Nanobody substitutions against an N-acetyltransferase from Naasia

The surface covered in this N-acetyltransferase from Naasia is a stretch of beta strands bordered by loops and helices, including a helix near the C-terminus. It mixes aromatic and aliphatic side chains with charged ones. The binder is a single-domain antibody, or nanobody, with three variable loops, CDR1 to CDR3.

Target sequence: MTDTTAHDTTAHDSTSNAAAGVPADSTVRFDADTNRYIIELGGAYAGFSQVVLRNDQVVFIHTVIDEKFEGHGLGSRLIKAALEDVRDKGKRIVAVCPFVTAYLTKHPEWASLRDRPTSELLSSLVG

Starting nanobody: DVQLQASGGGSVQAGGSLRLSCVASQNIRFFLKVGWYRQVPGSQRERVALIFEDLTVYAGSVEGRFTISRDNAKNSIYLQMNNLKPEDSAVYYCRALLLRDYWGQGTQVTVSS

Co-folded model of the target and the binder:
């Protein structure tokens, strides 16, 4: 059932309001026990973005959308909601995982909140 | 629970090559880190190579000779070992970190002079 909505061409951001079809009901929440932003679709766990919290930075280290839920724009929705939460908390953004890095490249409005990962940070994440 | 099955070890002459494989029982896209470690009897297990997202880290003694890779479609992690030396002889263990560490049972690599 993936990619039926013409893969980002028909029900994209311009018409998010559900009408008569099979609506996507996605929600994003932060789980402090695992330090993950979690996206659910219709109550089902669809994916996550894992972070490390450092002083005033939220470091995005790993992002996964379950294969069953790919093709519905859920990754972008997850990251958008997560970055809005980071901004609302007065924090800065560090992108280590490729998904968030790609998202920030396409969405330059976040540039003023973005920090580069330092070599020291990367070393600590590897261990 | 996650099971990791390591294979591909064996005996080779110095200067030879081997490719180790590690097959996971779960989708490896969910793992935060995947890697290879090695141990000789009486020594601590040492990190050989590790993948963390797009970052790859190698022990200095193997850099330029070993290459770690992952194939998400096959749930597999590989270690290509080139220009092998006798000091590379060890049991090699694959590692995967989800919410906790999981280890393979090891595969023996023996490099003769």
């Amino acid at each position: 059932m993936t990619d039926t909505t013409a893969h980002d061409t028909t029900a994209h951001d311009s018409t998010s309001n559900a009408a008569a079809g099979v609506p996507a009901d996605s929600t994003v929440r932060f789980d402090a026990d695992t330090n993950r932003y979690i996206i659910e679709l219709g109550g089902a766990y669809a994916g996550f973005s894992q972070v490390v919290l450092r002083n005033d930075q939220v470091v995005f280290i790993h992002t996964v959308i379950d294969e069953k839920f790919e093709g519905h724009g859920l990754g972008s929705r997850l990251i958008k909601a997560a970055l809005e939460d980071v901004r609302d908390k007065g924090k800065r953004i560090v992108a280590v995982c490729p998904f968030v890095t790609a998202y920030l490249t396409k969405h330059p409005e976040w540039a003023s909140l973005r920090d580069r990962p330092t070599s020291e940070l990367l070393s600590s994440l590897v261990g | 629970d996650v099971q990791l099955q390591a294979s591909g070890g064996g005996s080779v002459q110095a200067g030879g090559s081997l490719r180790l494989s590690c097959v996971a029982s779960q989708n490896i896209r969910f793992f935060l880190k995947v890697g290879w470690y090695r141990q000789v009897p009486g020594s601590q297990r040492e990190r050989v190579a590790l993948i963390f997202e797009d970052l790859t880290v190698y022990a200095g003694s193997v850099e330029g000779r070993f290459t770690i890779s992952r194939d998400n479609a096959k749930n597999s992690i590989y270690l290509q070992m080139n220009n092998l030396k006798p000091e590379d002889s060890a049991v090699y263990y694959c590692r995967a970190l989800l919410l906790r560490d999981y280890w393979g049972q090891g595969t023996q690599v023996t490099v003769s002079s």

All structures and binding outcomes here come from computation, and none is a measurement. Numbering runs sequentially along each chain and follows no antibody scheme. Each mutant is built on and compared with the baseline, the best design so far. The first baseline is the starting nanobody, which has no reliably predicted placement on the target.

Mutant 1. The binder's CDR2 takes L to F at position 50 and E to S at position 53. Binding is predicted to be looser than the baseline's. An aromatic ring is added and a negative charge removed, but neither design docks convincingly, so contacts cannot explain the result.

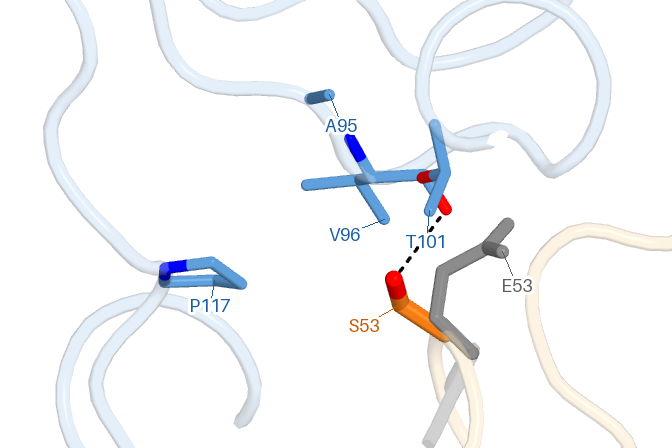
E to S at position 53 near target A95, V96, T101 and P117, with the old binder overlaid on the new pose (old side chain gray, new orange, target blue). Here and below, any dashes link polar atoms that lie close in one sampled model; a bond that most other predictions lack is treated as absent in the text.

Mutant 2. CDR1 takes R to I at position 29 and L to R at position 32. The modelled interaction loses strength. In effect, a positive charge and a greasy side chain trade places, and the placement stays uncertain.

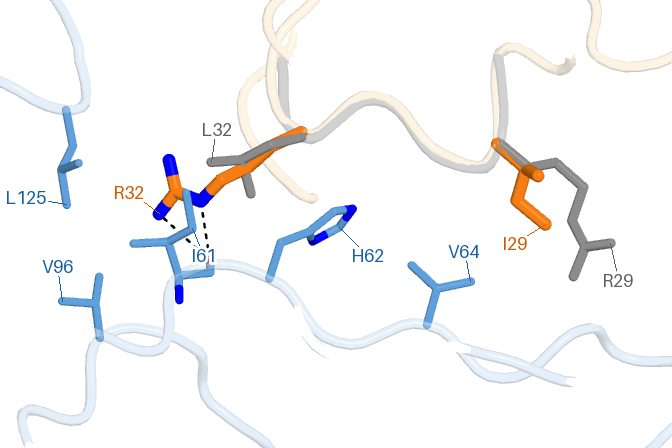
R to I at position 29 and L to R at position 32 near target I61, H62 and V64, with the old binder overlaid on the new pose.

Mutant 3. The substitutions are F to L at position 52 in CDR2 and L to Y at position 99 in CDR3. The predicted outcome is a loss. One loop gives up a ring and another gains one, with no dependable pose to show which matters.

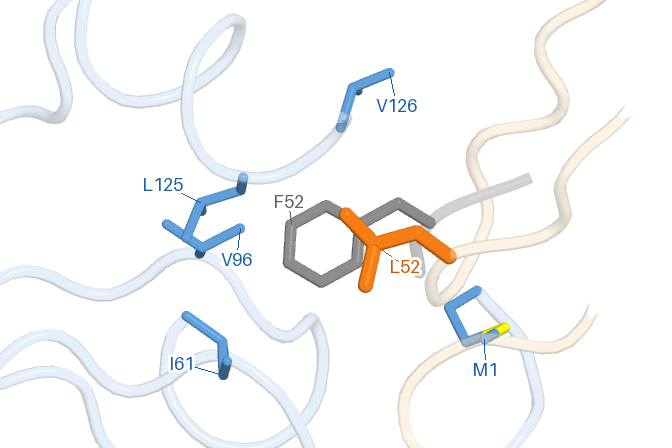
F to L at position 52, with target I61, V96, L125 and V126.

Mutant 4. This combines N to S at position 27 and F to W at position 31 in CDR1 with E to R at position 53 in CDR2. In a word, the prediction is worse. The larger ring and reversed charge leave the docking unresolved.

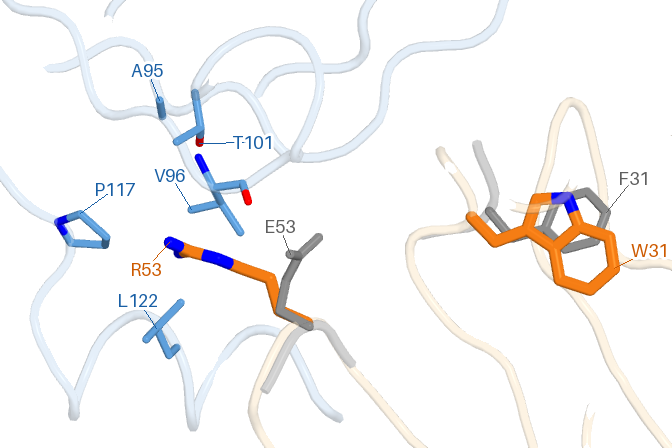
E to R at position 53 and F to W at position 31 near target V96, T101 and L122, with the old binder overlaid on the new pose.

Mutant 5. CDR1 takes R to I at position 29 and F to Q at position 31, and CDR2 takes D to I at position 54. This mutant is expected to be a weaker binder. Two charges and a ring are gone, and there are again no trustworthy contacts to interpret.

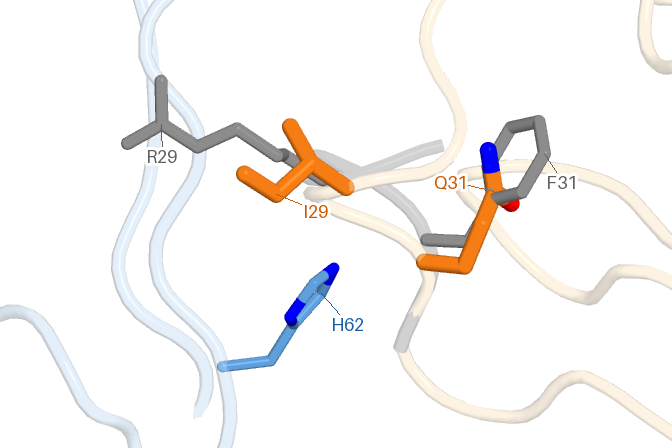
R to I at position 29 and F to Q at position 31 near target H62, with the old binder overlaid on the new pose.

Mutant 6. The substitutions are F to V at position 31 in CDR1 and L to A at position 99 in CDR3. The computed call is a loss. Both shrink hydrophobic side chains, and the binder still has no settled position. The starting nanobody remains the baseline.

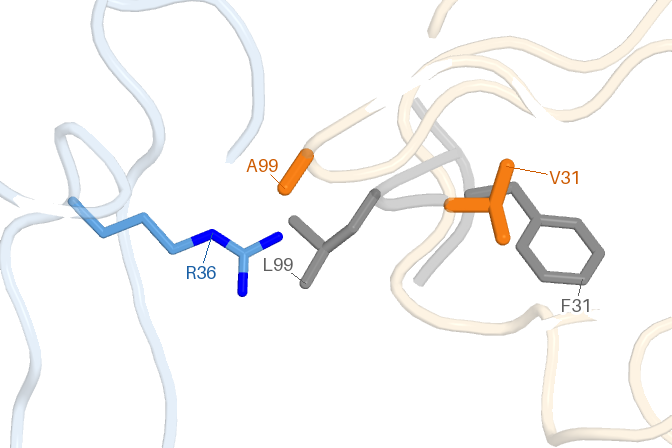
L to A at position 99 and F to V at position 31, with target R36.

Mutant 7. CDR1 takes F to W at position 30, and CDR2 takes F to M at position 52. Binding is predicted to be far tighter, and both substitutions carry forward. A well-defined pose now appears. Binder W30 lies against target Y45, F48, V64 and D66, and its backbone hydrogen-bonds to target H62. Binder M52 meets target I61, L125 and V126. The broad indole plausibly suits the aromatic strand surface, and flexible methionine the aliphatic patch, although their contributions cannot be separated.

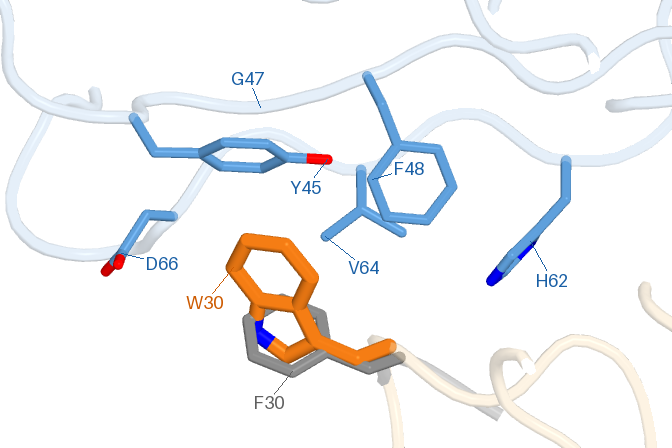
F to W at position 30, with target Y45, F48, H62, V64 and D66.

Mutant 8. CDR2 takes M to G at position 52, E to P at position 53 and L to E at position 55. The modelled interaction loses a great deal of strength, and the pose becomes unreliable. In the baseline, binder M52 covers the aliphatic patch, L55 rests on target L122 and V126, and E53 hydrogen-bonds to target H62 while touching C97 and P98. Stripping hydrophobic cover, removing a hydrogen-bonding group and altering backbone flexibility could each contribute.

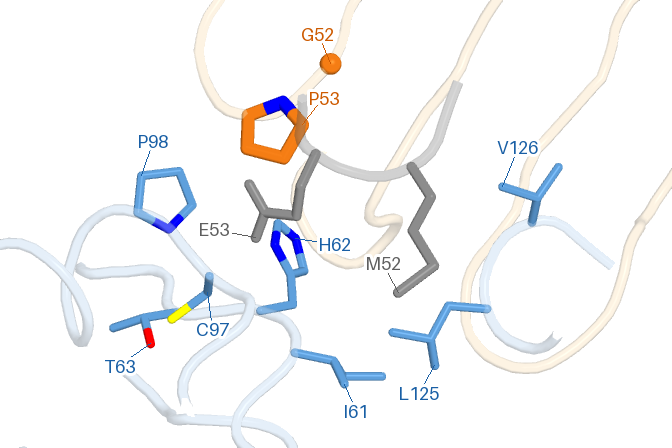
E to P at position 53 and M to G at position 52, with target I61, H62, C97, P98, L125 and V126.

Mutant 9. CDR1 takes L to I at position 32 and K to A at position 33. The predicted outcome is a large loss. Binder L32 sits against target I61 and H62 in the baseline, and K33 hydrogen-bonds to the backbone of target L125. The mutant has no convincing placement. Isoleucine preserves hydrophobic character, whereas alanine removes lysine's long reach and amine, making position 33 the likelier cause.

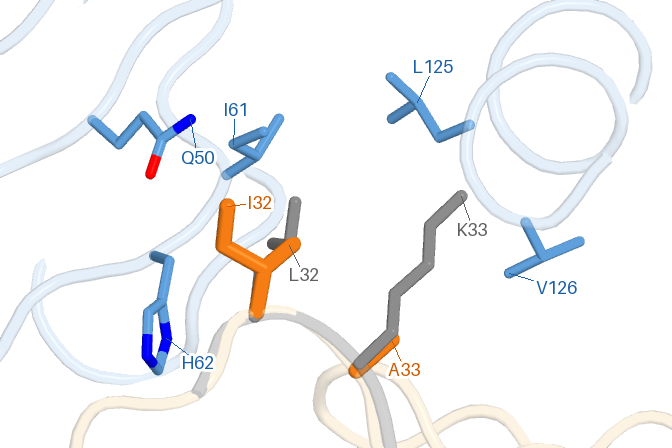
L to I at position 32 and K to A at position 33 near target Q50, I61, H62 and L125, with the mutant overlaid on the earlier pose.

Mutant 10. This pairs L to I at position 32 in CDR1 with M to L at position 52 in CDR2. The prediction is better, and the mutant becomes the baseline. Binder I32 keeps target I61 and H62 and adds F48 and Q50, suggesting that its branched shape fits these strands well. Binder L52 keeps target I61 and L125 but lets go of V126.

Elsewhere, binder W30 reaches target G47, and binder L98 gains contact with target F48 and a backbone hydrogen bond to R36. Binder W30 and R47 lose their hydrogen bonds to target H62 and G127, respectively, and binder L99 leaves target T34. Each substitution has appeared in a losing mutant, which casts more suspicion on its earlier partner, especially alanine at position 33.

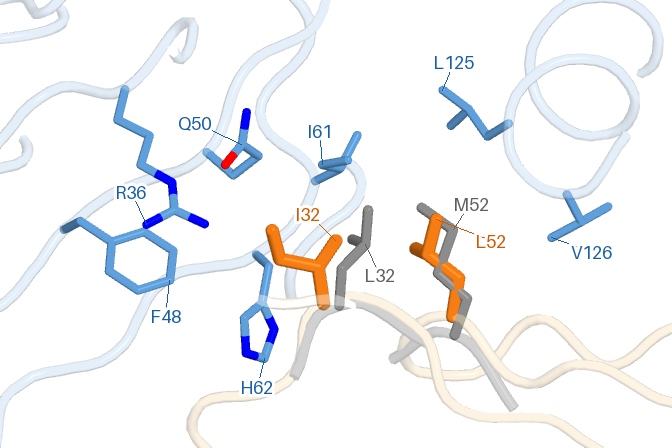
L to I at position 32 and M to L at position 52, with target F48, Q50, I61, H62, L125 and V126.

Mutant 11. The substitutions are V to L at position 34 in CDR1, L to R at position 50 in CDR2 and L to G at position 98 in CDR3. This is expected to be a stronger binder, and all three carry forward. Where binder L50 only touched target V126, R50 hydrogen-bonds to the backbone of V126 and G127. Arginine's donors and positive charge plausibly suit the exposed oxygens at this chain end. Position 34 makes no persistent contact before or after, and binder G98 only grazes target R36, giving up leucine's hydrogen bond and packing.

Binder R47 shifts its hydrogen bond from target V126 to G127. Binder L52 regains target V126 and L99 regains target T34, while W30 leaves target G47. The arginine is an appealing explanation, but it is not tested alone.

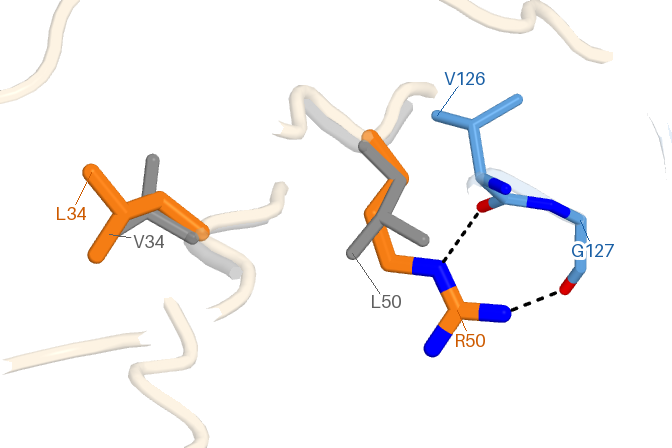
L to R at position 50 and V to L at position 34, with target V126 and G127.

Mutant 12. CDR1 takes W to F at position 30, and CDR2 takes E to Y at position 53. The computed call is a large loss. Binder F30 keeps target V64 and D66 but misses Y45 and F48. Binder Y53 retains glutamate's contacts, adding packing against target H62 and a hydrogen bond to the backbone of I61. Binder K33 gains target V126, while I32 loses target F48 and L52 loses target I61. The added contacts apparently cannot make up for reduced strand coverage, though the lost charge may also matter.

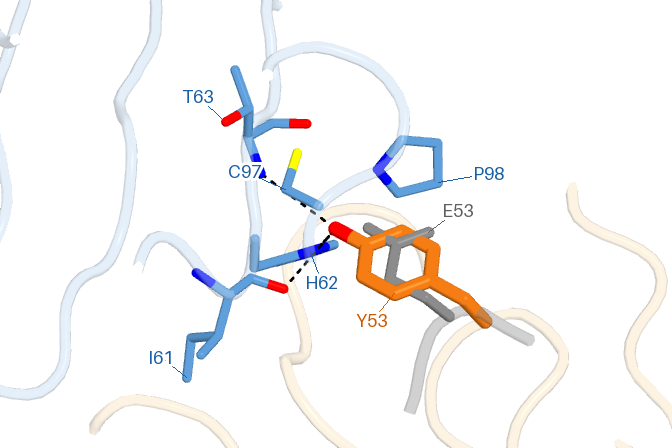
E to Y at position 53, with target I61, H62, T63, C97 and P98.

Mutant 13. CDR1 takes N to T at position 27 and I to S at position 32. Binding is predicted to be looser. Binder N27 hydrogen-bonds to target E67, whereas T27 holds no lasting contact. Small, polar S32 keeps only target H62 from isoleucine's partners, and binder L52 again loses target I61. Both new side chains seem too short for their roles.

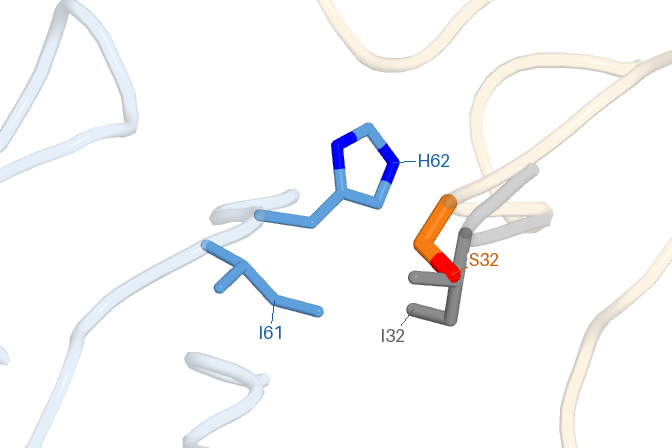
I to S at position 32 near target I61 and H62, with the old binder overlaid on the new pose.

Mutant 14. The substitutions are F to L at position 31 in CDR1 and I to E at position 51 in CDR2. The modelled interaction weakens sharply. Binder F31 bonds to target H62 through its backbone, while L31 merely brushes it. Binder I51 grazes target V126, and E51 makes no stable contact. Binder W30 gains target G47, but I32 loses target F48, L52 loses target V126, and K33 loses its bond to target L125. Since neither original side chain packs much against the target, they may instead support the loops' shape.

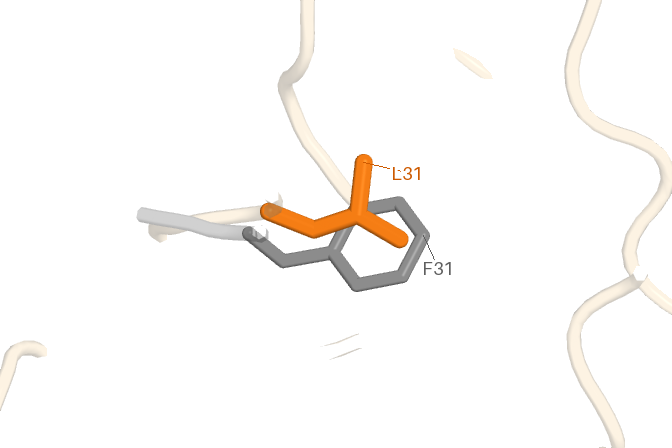
F to L at position 31, with no target residue near enough to be shown.

Mutant 15. CDR2 takes L to M at position 55, and CDR3 takes L to Y at position 99. The predicted outcome is a loss. Binder M55 keeps target L122 and V126 and adds V96, but Y99 touches only target T34, whereas leucine also reaches R36. Binder L52 loses target I61. Tyrosine at 99 also features in mutant 3 and may fit poorly, though it is never isolated.

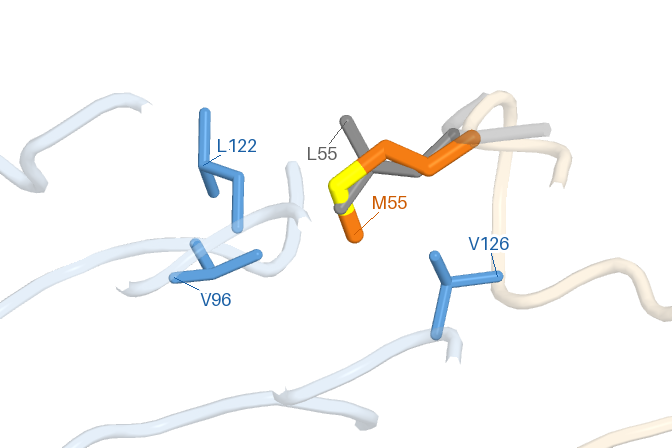
L to M at position 55, with target V96, L122 and V126.

Mutant 16. CDR1 takes W to F at position 30, and CDR2 takes I to P at position 51. The prediction is much worse, and no reliable pose remains. Phenylalanine offers less surface than tryptophan for target Y45, F48, V64 and D66. Binder I51 has only a glancing contact with target V126, so proline may act by distorting the backbone beside L52.

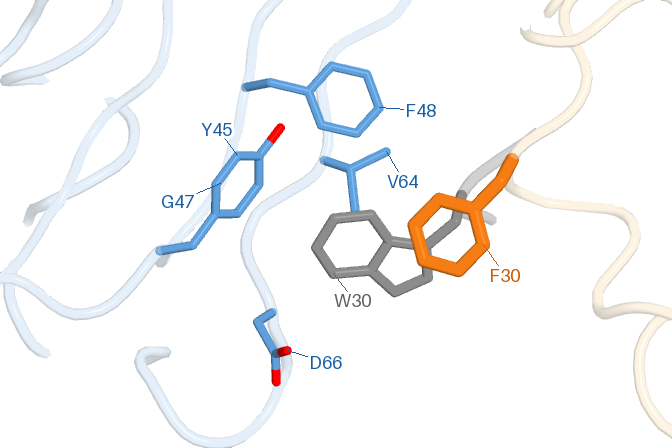
W to F at position 30, with target Y45, G47, F48, V64 and D66.

The best design overall is mutant 11, predicted to bind far better than the start and with a confidently modelled interface. It differs from the start by W30, I32, L34, R50, L52 and G98.

Final nanobody: DVQLQASGGGSVQAGGSLRLSCVASQNIRWFIKLGWYRQVPGSQRERVARILEDLTVYAGSVEGRFTISRDNAKNSIYLQMNNLKPEDSAVYYCRALGLRDYWGQGTQVTVSS

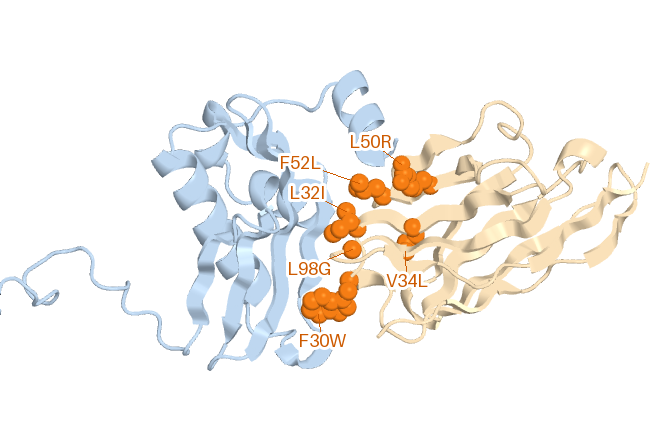
The final complex, with the target pale blue, the binder pale orange and side chains that differ from the start as orange spheres.

Against this target, the predictions favor hydrophobic cover of two neighboring patches. On the strands, they favor a large aromatic at binder position 30, with tryptophan spanning target Y45, F48, V64 and D66, and a branched aliphatic at 32 against target F48, Q50, I61 and H62. Around target I61, L122, L125 and V126, they favor aliphatic side chains at binder 52 and 55, supported by V57.

Polar contacts surround these patches. Long, basic binder residues K33, R47 and R50 bond to the target's C-terminal backbone. Binder R29 forms salt bridges with target E67 and E70, and N27 also bonds to E67. Target H62 hydrogen-bonds with binder E53 and the backbone of R29 and F31. Binder L99 covers target T34 and R36.

The predictions disfavor smaller side chains at binder positions 30 to 33, glutamate or proline at 51, tyrosine at 99, and stripping the hydrophobic side chains from CDR2. Every mutant combines substitutions, so each of these single-position preferences remains an inference.